# Redesigning a nanobody against head decoration protein

Target, head decoration protein: MDQFGQNAFAPGMKSALFVPDQLVAGTLQLVTDTGVITGGAFKRGTVLGLVTASGKYTQCVKTAEDGSQAPVAILADNVDASSSDQNGGLYLMGEFNQHRVIFDNSWTVADLKKSLRPLAIFLKDSGQAPVTTS

Starting nanobody, numbered sequentially rather than by an antibody scheme: QVQLVESGGGLVQAGGSLRLSCAASGSISSVDAFGWYRQAPGKQRELVAAINRYDRAAYGDFVKGRFTISRGNAKNTVYLQMNSLSVEDTAVYYCAAVVLLDSDDYYDYWGQGTQVTVSS

Folding the sequences together gives this model.
């Protein structure tokens, strides 16, 4: 069984604890693209900036000075670009659960929310809570 | 001061079309994004369409290709072309804009809404 696009039928109790990926929120259809990811290993939901000189995406750090300090996209899938650059999927517009977006500690969610709005990337307080039942 | 004014709402039969307009005015550096929202009685307001600073458009999944958001030549005007309307599209439609003033801060502005009523 592979993880690409295939939905395994979840028998029995496995589905009792399964919660769909909660990154994407709302009913706005996502706008996606592909880009070159560089400079680290990043998980789905990481806020990305664009390095102006190279045109490559990396983690958005508010104190950066290479262009990547400005958020421009959300990473669609895990990408390990720590050893070499990798292609990755990008969300360019959409509605996202603010509790599932991953961002550098130089940001607050409030500041990030404001910076993403001109892109029509809307961070929502959607979903009741992350699944926290033990 | 920024003001958004919607127009183009009204009564239309199912299967028909309407075009909504919204103009932003006031002391504005730029309007970086527009959105159309709708709210039916007793329901939560929902995002219908958005257009960002790069003129990329996105739509709610219920739109199903029937609506098109676009900017006017002046960039401070946004349109929503609504085709193949059904009674379920009946709602008050609100224009929203993300506006850059002369600082790094963005502000949200909302219009007063325009009623769209689709008769069966």
């Amino acid at each position: 069984m592979d993880q690409f696009g295939q939905n395994a039928f979840a028998p029995g109790m496995k589905s009792a604890l399964f919660v769909p990926d909660q990154l994407v929120a709302g009913t706005l259809q996502l706008v996606t693209d592909t880009g070159v990811i560089t400079g680290g290993a990043f998980k789905r939901g990481t806020v990305l900036g664009l390095v102006t000189a190279s045109g490559k995406y990396t983690q958005c750090v508010k104190t950066a000075e290479d262009g990547s300090q400005a958020p421009v996209a959300i990473l669609a899938d895990n990408v390990d670009a720590s050893s070499s650059d990798q292609n990755g999927g990008l969300y360019l517009m959409g509605e996202f659960n603010q509790h599932r977006v991953i961002f550098d500690n130089s940001w607050t969610v409030a500041d990030l929310k404001k910076s993403l709005r001109p892109l029509a990337i809307f961070l929502k307080d959607s979903g009741q809570a992350p699944v926290t039942t033990s | 001061q920024v003001q958004l004014v919607e127009s183009g709402g009204g009564l239309v039969q199912a299967g028909g079309s309407l075009r909504l307009s919204c103009a932003a005015s006031g002391s504005i550096s730029s309007v970086d994004a527009f959105g159309w929202y709708r709210q039916a009685p007793g329901k939560q307001r929902e995002l219908v369409a958005a257009i960002n600073r790069y003129d990329r458009a996105a739509y709610g999944d219920f739109v199903k290709g029937r609506f098109t958001i676009s900017r006017g030549n002046a960039k401070n005007t946004v349109y929503l072309q609504m085709n193949s309307l059904s009674v379920e599209d009946t709602a008050v439609y609100y224009c929203a804009a993300v506006v850059l003033l002369d600082s790094d801060d963005y502000y949200d502005y909302w219009g007063q809404g325009t009623q769209v009523t689709v008769s069966s």

All structures and binding effects described here are computed predictions, not measurements.

## Trial 1

The prediction for p.Tyr59His/p.Asp108Leu is that binding is sharply down. In the starting binder, CDR2 Tyr59 forms a backbone-to-backbone hydrogen bond with target Gln29, and CDR3 Asp108 forms a salt bridge with target Arg117. Histidine could keep the backbone bond, but leucine cannot supply the charge. That makes the salt bridge the likelier problem, although the changes come together and the variant has no reliable pose. The starting sequence remains the working design.

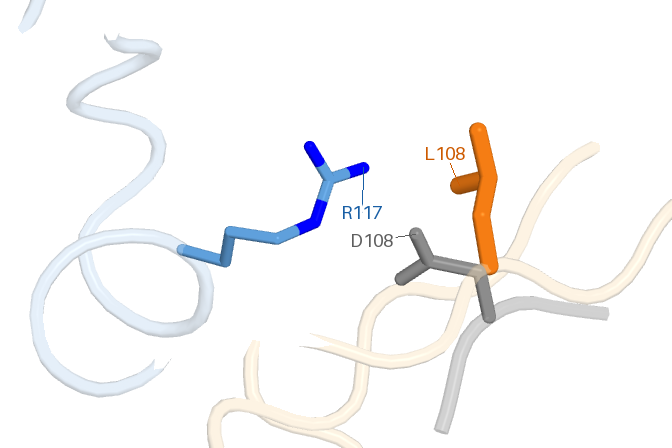
Binder p.Asp108Leu overlaid on the earlier pose near target Arg117, with the old side chain gray, the new one orange and the target blue. These views use one predicted model apiece and draw its polar contacts as dashes; only those that persist from model to model count as bonds in the text.

## Trial 2

In the modelled complex, p.Ala50Asp/p.Tyr54Asp/p.Tyr106Met strongly reduces affinity. Binder Ala50 grazes target Met93, Ala120 and Phe122, while binder Tyr54 and Tyr106 rest against target Leu119 and Pro118, respectively. The variant cannot be placed with confidence. Plausibly, the new carboxylates would have to shed water against a nonpolar surface that offers no compensating charge.

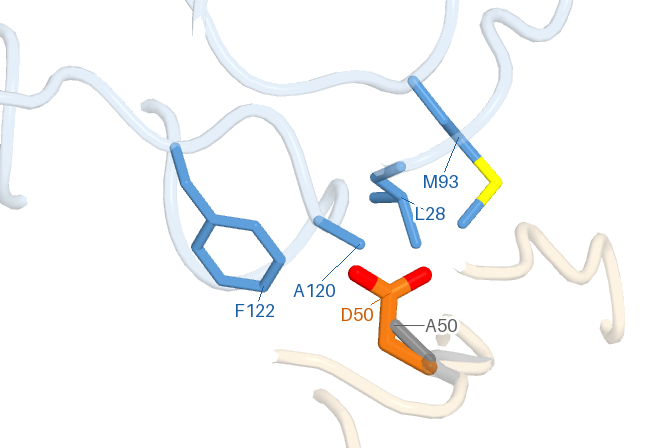
Binder p.Ala50Asp overlaid on the earlier pose, with target Leu28, Met93, Ala120 and Phe122.

## Trial 3

Once p.Tyr54Trp is in the sequence, affinity is expected to be lower. Binder Tyr54, in CDR2, lies against target Leu119, and no dependable pose emerges with tryptophan. Since this is a lone change, an aromatic ring is apparently not enough: the larger indole may fit poorly against this helical part of the target.

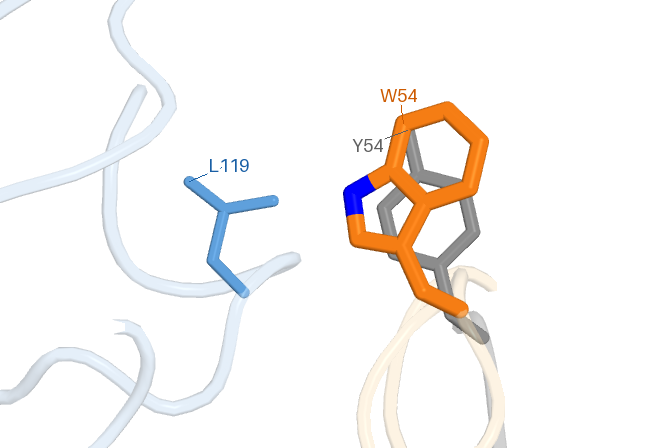
Binder p.Tyr54Trp beside target Leu119.

## Trial 4

For p.Asp108Pro, predicted binding is far down. The change removes the binder carboxylate that pairs with target Arg117, and the bound arrangement becomes uncertain. As in trial 1, losing the charge is a reasonable explanation, though proline also restricts the backbone and could distort CDR3.

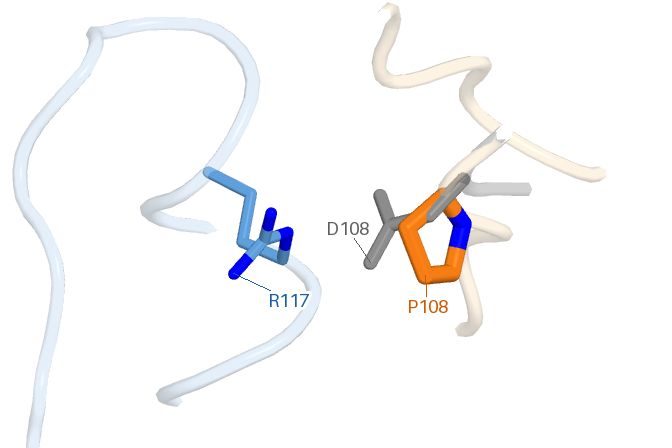
Binder p.Asp108Pro overlaid on the earlier pose, with target Arg117.

## Trial 5

The p.Arg53Lys/p.Tyr106Phe variant is computed to reduce affinity. Binder Arg53 contacts target Pro118 and Leu119 and shares a main-chain hydrogen bond with that proline, which binder Tyr106 also touches. Both changes look conservative, keeping a positive charge and an aromatic ring. Without a trustworthy pose, the contacts do not explain the loss.

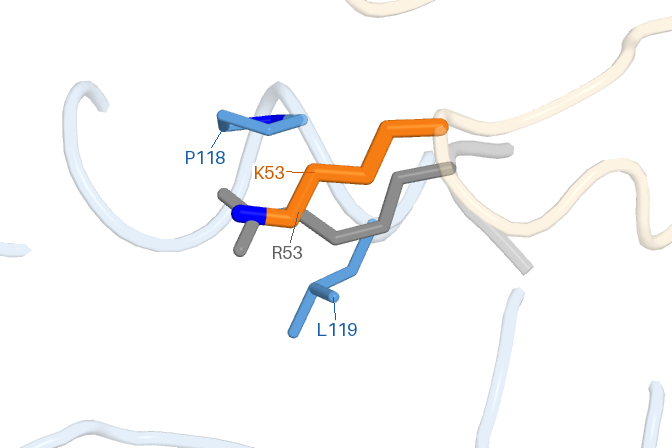
Binder p.Arg53Lys beside target Pro118 and Leu119.

## Trial 6

With p.Tyr54Lys/p.Val98Thr/p.Asp108Phe in place, predicted affinity is lower. Beforehand, binder Tyr54 meets target Leu119, while binder Val98 and Asp108 engage target Arg117 through packing and charge, respectively. The variant's placement is unresolved. Phenylalanine cannot keep the salt bridge, and the other changes make packing positions more polar, so any of them could contribute.

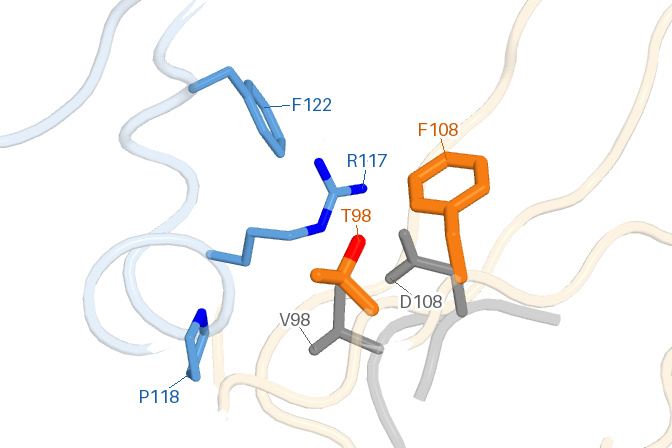
Binder p.Asp108Phe/p.Val98Thr overlaid on the earlier pose, with target Arg117, Pro118 and Phe122.

## Trial 7

The forecast for p.Asn52Leu/p.Arg56His/p.Val98Trp is that binding is down. Binder Asn52 nestles against target Met93 and Leu119 and hydrogen-bonds to the latter's backbone, which a leucine side chain cannot do. Binder Arg56 reaches target strand residues Val31, Leu92 and Met93, and binder Val98 touches target Arg117. No clear pose results, so the missing amide, histidine's shorter reach and tryptophan's bulk all remain possible causes.

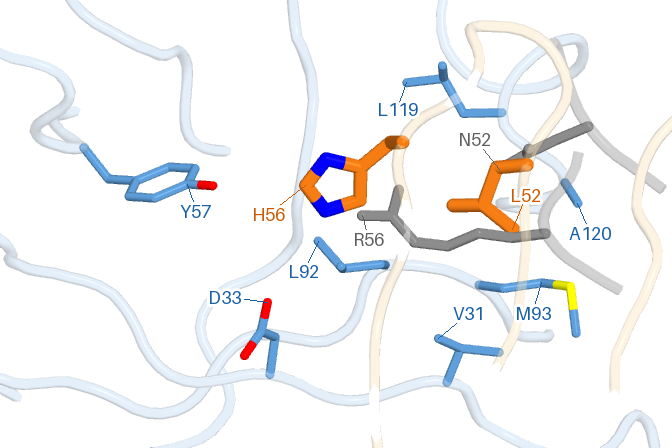
Binder p.Asn52Leu/p.Arg56His among target residues including Val31, Leu92, Met93 and Leu119.

## Trial 8

In the predicted complex, p.Leu101Pro enhances affinity. Binder Leu101, in CDR3, has no consistent target contact, and proline only brushes target Lys114, but the pose shifts. Binder Val98 gains packing against target Phe122, and binder Leu100 and Ser103 gain backbone hydrogen bonds to target Arg117. In exchange, binder Leu47 leaves target Phe122, binder Arg53 leaves target Leu119, and binder Asp61 loses its backbone bond with target Thr27.

Proline probably helps by shaping the loop so that its neighbors meet the target. This variant becomes the working design.

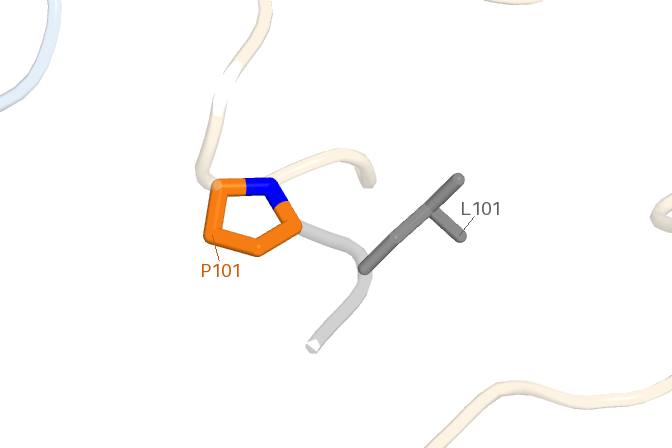
Binder p.Leu101Pro, with the earlier binder overlaid on the variant's pose.

## Trial 9

Once p.Val98Phe is added, affinity is predicted to be much lower. Binder Val98 now sits against target Arg117 and Phe122, and the phenylalanine variant has no convincing pose. The ring may be too bulky for the loop as currently arranged. The working design keeps valine.

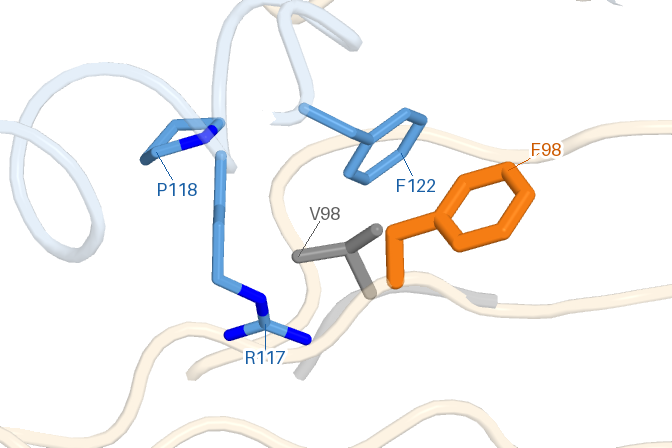
Binder p.Val98Phe overlaid on the earlier pose, with target Arg117, Pro118 and Phe122.

## Trial 10

For p.Val98Phe/p.Val99Pro/p.Leu100Arg, computed binding is up. Binder Phe98 takes over valine's contacts with target Arg117 and Phe122. Binder Pro99 replaces a valine with no stable contact, and Arg100 replaces a leucine whose backbone bonded to target Arg117. Both merely skim target Lys114 and Pro118.

The pose moves again. Binder Leu47 and Ala50 settle against target Phe122, and binder Arg53 regains target Leu119. Binder Ser103 and Asp105 lose backbone bonds to target Arg117, and binder Tyr106 loses a hydrogen bond to target Glu95.

The phenylalanine that hurts alone is thus accommodated alongside new neighbors, perhaps because they reshape CDR3. All three changes enter the working design.

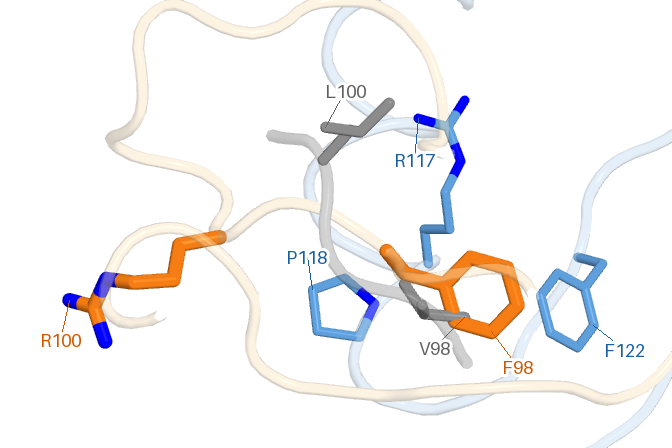
Binder p.Val98Phe/p.Leu100Arg with target Arg117, Pro118 and Phe122.

## Trial 11

The p.Asn52Ser/p.Arg53Glu/p.Arg100Asp variant greatly reduces modelled affinity. Binder Ser52 still touches target Met93 and Leu119 but lacks asparagine's hydrogen bond, probably for want of reach. Binder Glu53 keeps the main-chain bond to target Pro118, while its packing moves from target Leu119 to that proline. Binder Asp100 gives up arginine's glancing contacts.

Elsewhere, binder Arg56 loses target Val31, and binder Ser103 and Asp105 lose the backbone bonds they make to target Lys114 in the working design. With losses in both loops, no single change can be blamed.

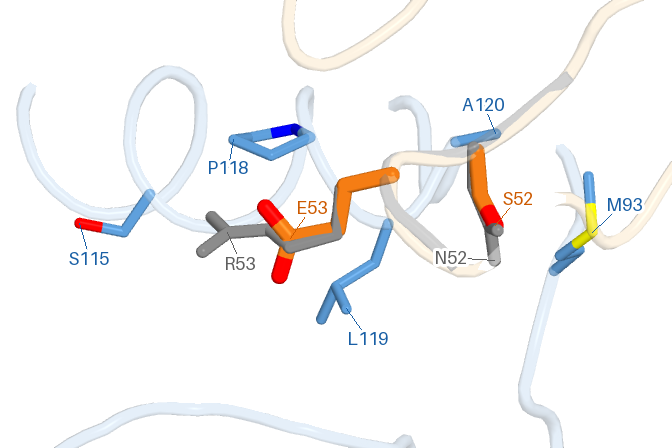
Binder p.Asn52Ser/p.Arg53Glu with target Met93, Ser115, Pro118, Leu119 and Ala120.

## Trial 12

With p.Asn52Leu/p.Arg56Ala/p.Pro99Trp in the sequence, expected affinity is far lower. The binder loses the Asn52 amide that bonds to target Leu119 and the long Arg56 side chain that covers target Val31 and Met93. Binder Pro99 has only light contact with the target, so replacing it may matter through loop shape. These are inferences, as the variant cannot be positioned reliably.

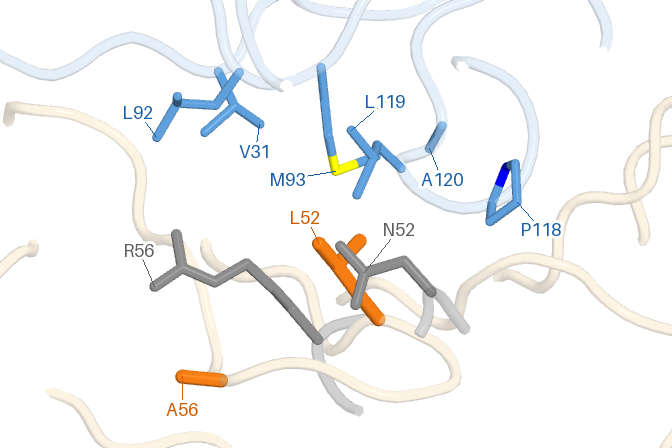
Binder p.Asn52Leu/p.Arg56Ala among target residues including Val31, Met93 and Leu119.

## Trial 13

The prediction for p.Tyr59Ile/p.Ser103Trp is that binding is down. Binder Ile59 preserves the main-chain hydrogen bond with target Gln29, which needs no particular side chain. Binder Trp103, however, loses serine's backbone bond to target Lys114 and finds no lasting contact. That points toward position 103, though neither change is tested alone.

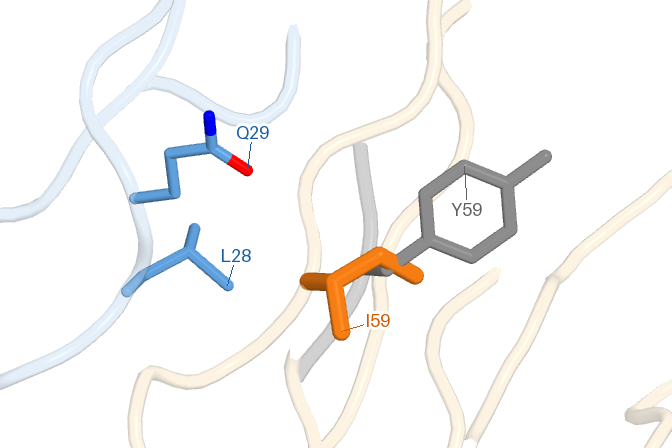
Binder p.Tyr59Ile beside target Leu28 and Gln29.

## Trial 14

Against this target, p.Ala50Ile/p.Asn52Phe/p.Arg100Asp is predicted to reduce affinity severely. In the working design, binder Ala50 fits against target Phe122, binder Asn52 against target Met93 and Leu119, and binder Arg100 makes only marginal contact. No credible pose is found for the variant. The larger CDR2 side chains may crowd this patch, and phenylalanine cannot replace asparagine's hydrogen bond.

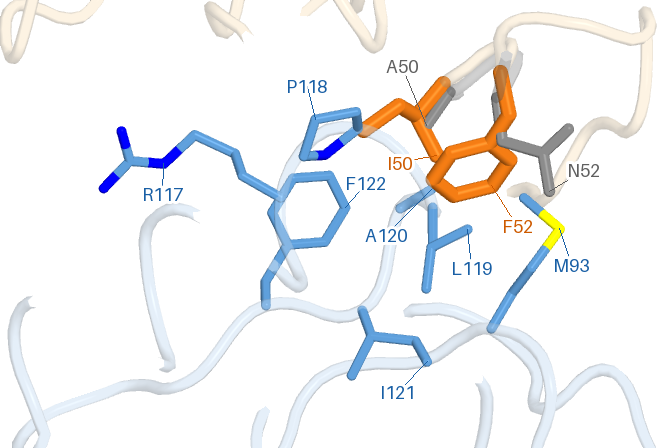
Binder p.Asn52Phe/p.Ala50Ile overlaid on the earlier pose, near target Met93, Leu119 and Phe122.

## Trial 15

Once p.Asn52Phe/p.Phe98Leu/p.Tyr107Leu is introduced, computed affinity is much lower. The binder again loses the Asn52 amide, along with the Phe98 ring that lies against target Arg117 and Phe122. Binder Tyr107 has no persistent contact to lose. The new contacts are uncertain, but the result fits a preference for asparagine at position 52.

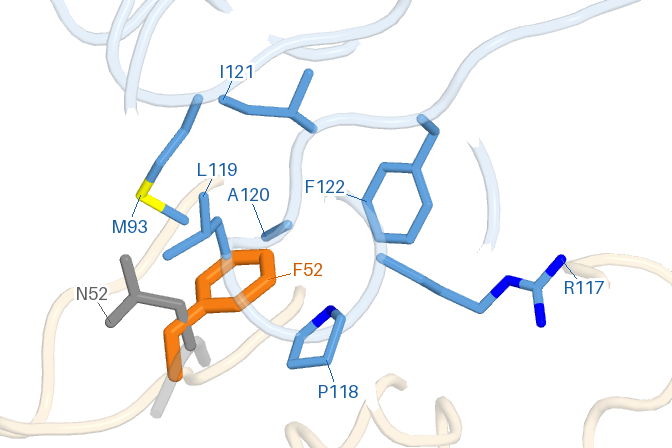
Binder p.Asn52Phe overlaid on the earlier pose, with target Met93 and Arg117 through Phe122.

## Trial 16

For p.Arg53Ile/p.Arg56Leu, predicted binding is up. Binder Ile53 keeps the main-chain bond to target Pro118 and the contact with target Leu119, and adds packing against that proline. Binder Leu56 meets target Leu92, whereas arginine touched target Val31 and Met93. Compact hydrophobic side chains plausibly suit these nonpolar surfaces better than flexible, charged ones, although the credit belongs to the pair. Both are carried forward.

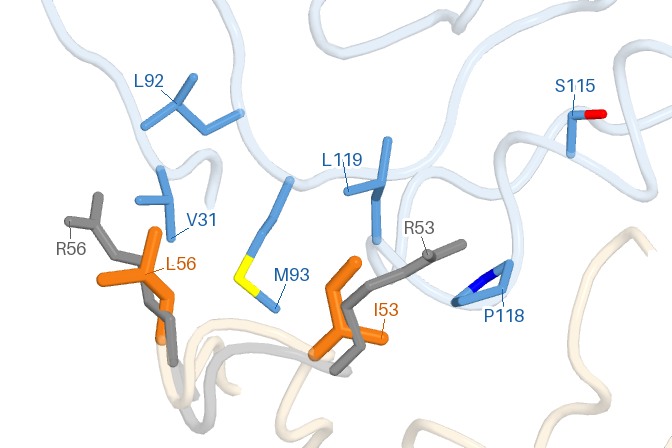
Binder p.Arg53Ile/p.Arg56Leu with target Val31, Leu92, Met93, Ser115, Pro118 and Leu119.

## The resulting design and what the target favors

The best design overall comes from trial 16: QVQLVESGGGLVQAGGSLRLSCAASGSISSVDAFGWYRQAPGKQRELVAAINIYDLAAYGDFVKGRFTISRGNAKNTVYLQMNSLSVEDTAVYYCAAFPRPDSDDYYDYWGQGTQVTVSS

It carries p.Arg53Ile/p.Arg56Leu/p.Val98Phe/p.Val99Pro/p.Leu100Arg/p.Leu101Pro and is predicted to bind far better than the start, with moderate confidence in the modelled interface.

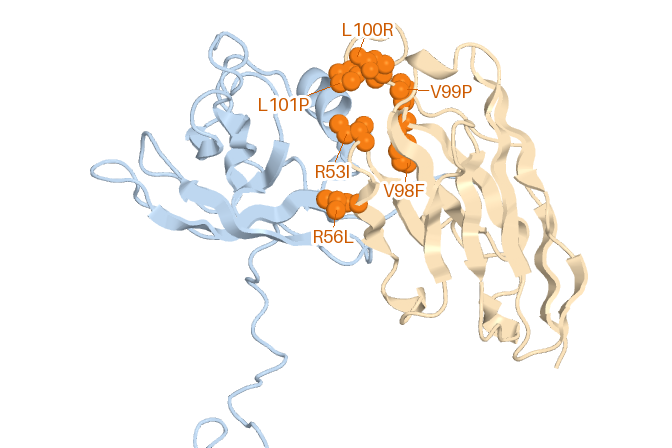
The whole final complex, with the target pale blue, the binder pale orange and side chains that differ from the start as orange spheres.

The predictions favor a CDR2 that covers target Leu92, Met93, Pro118, Leu119 and Phe122 with closely fitting, mostly nonpolar side chains: small Ala50 and Ala58, aliphatic Ile53 and Leu56, and Tyr54. Binder Asn52 adds a polar link to the backbone of target Leu119. Every variant replacing it fares worse, though none changes it alone. Alongside, binder framework Leu47 covers target Leu28 and Phe122, while the backbones of binder Tyr59 and Asp61 bond to target Gln29 and Thr27.

In CDR3, they favor acidic Asp108 opposite target Arg117, and Pro101, which ends up against target Ser115 and Pro118. The loop presents the backbones of binder Pro101, Ser103 and Asp105 to target Lys114. Binder Phe98 is favored only in the company of Pro99 and Arg100.

The predictions argue against removing the binder's charge at 108, putting acidic residues against the nonpolar patch, introducing tryptophan at 54, or enlarging position 98 without adjusting the loop around it.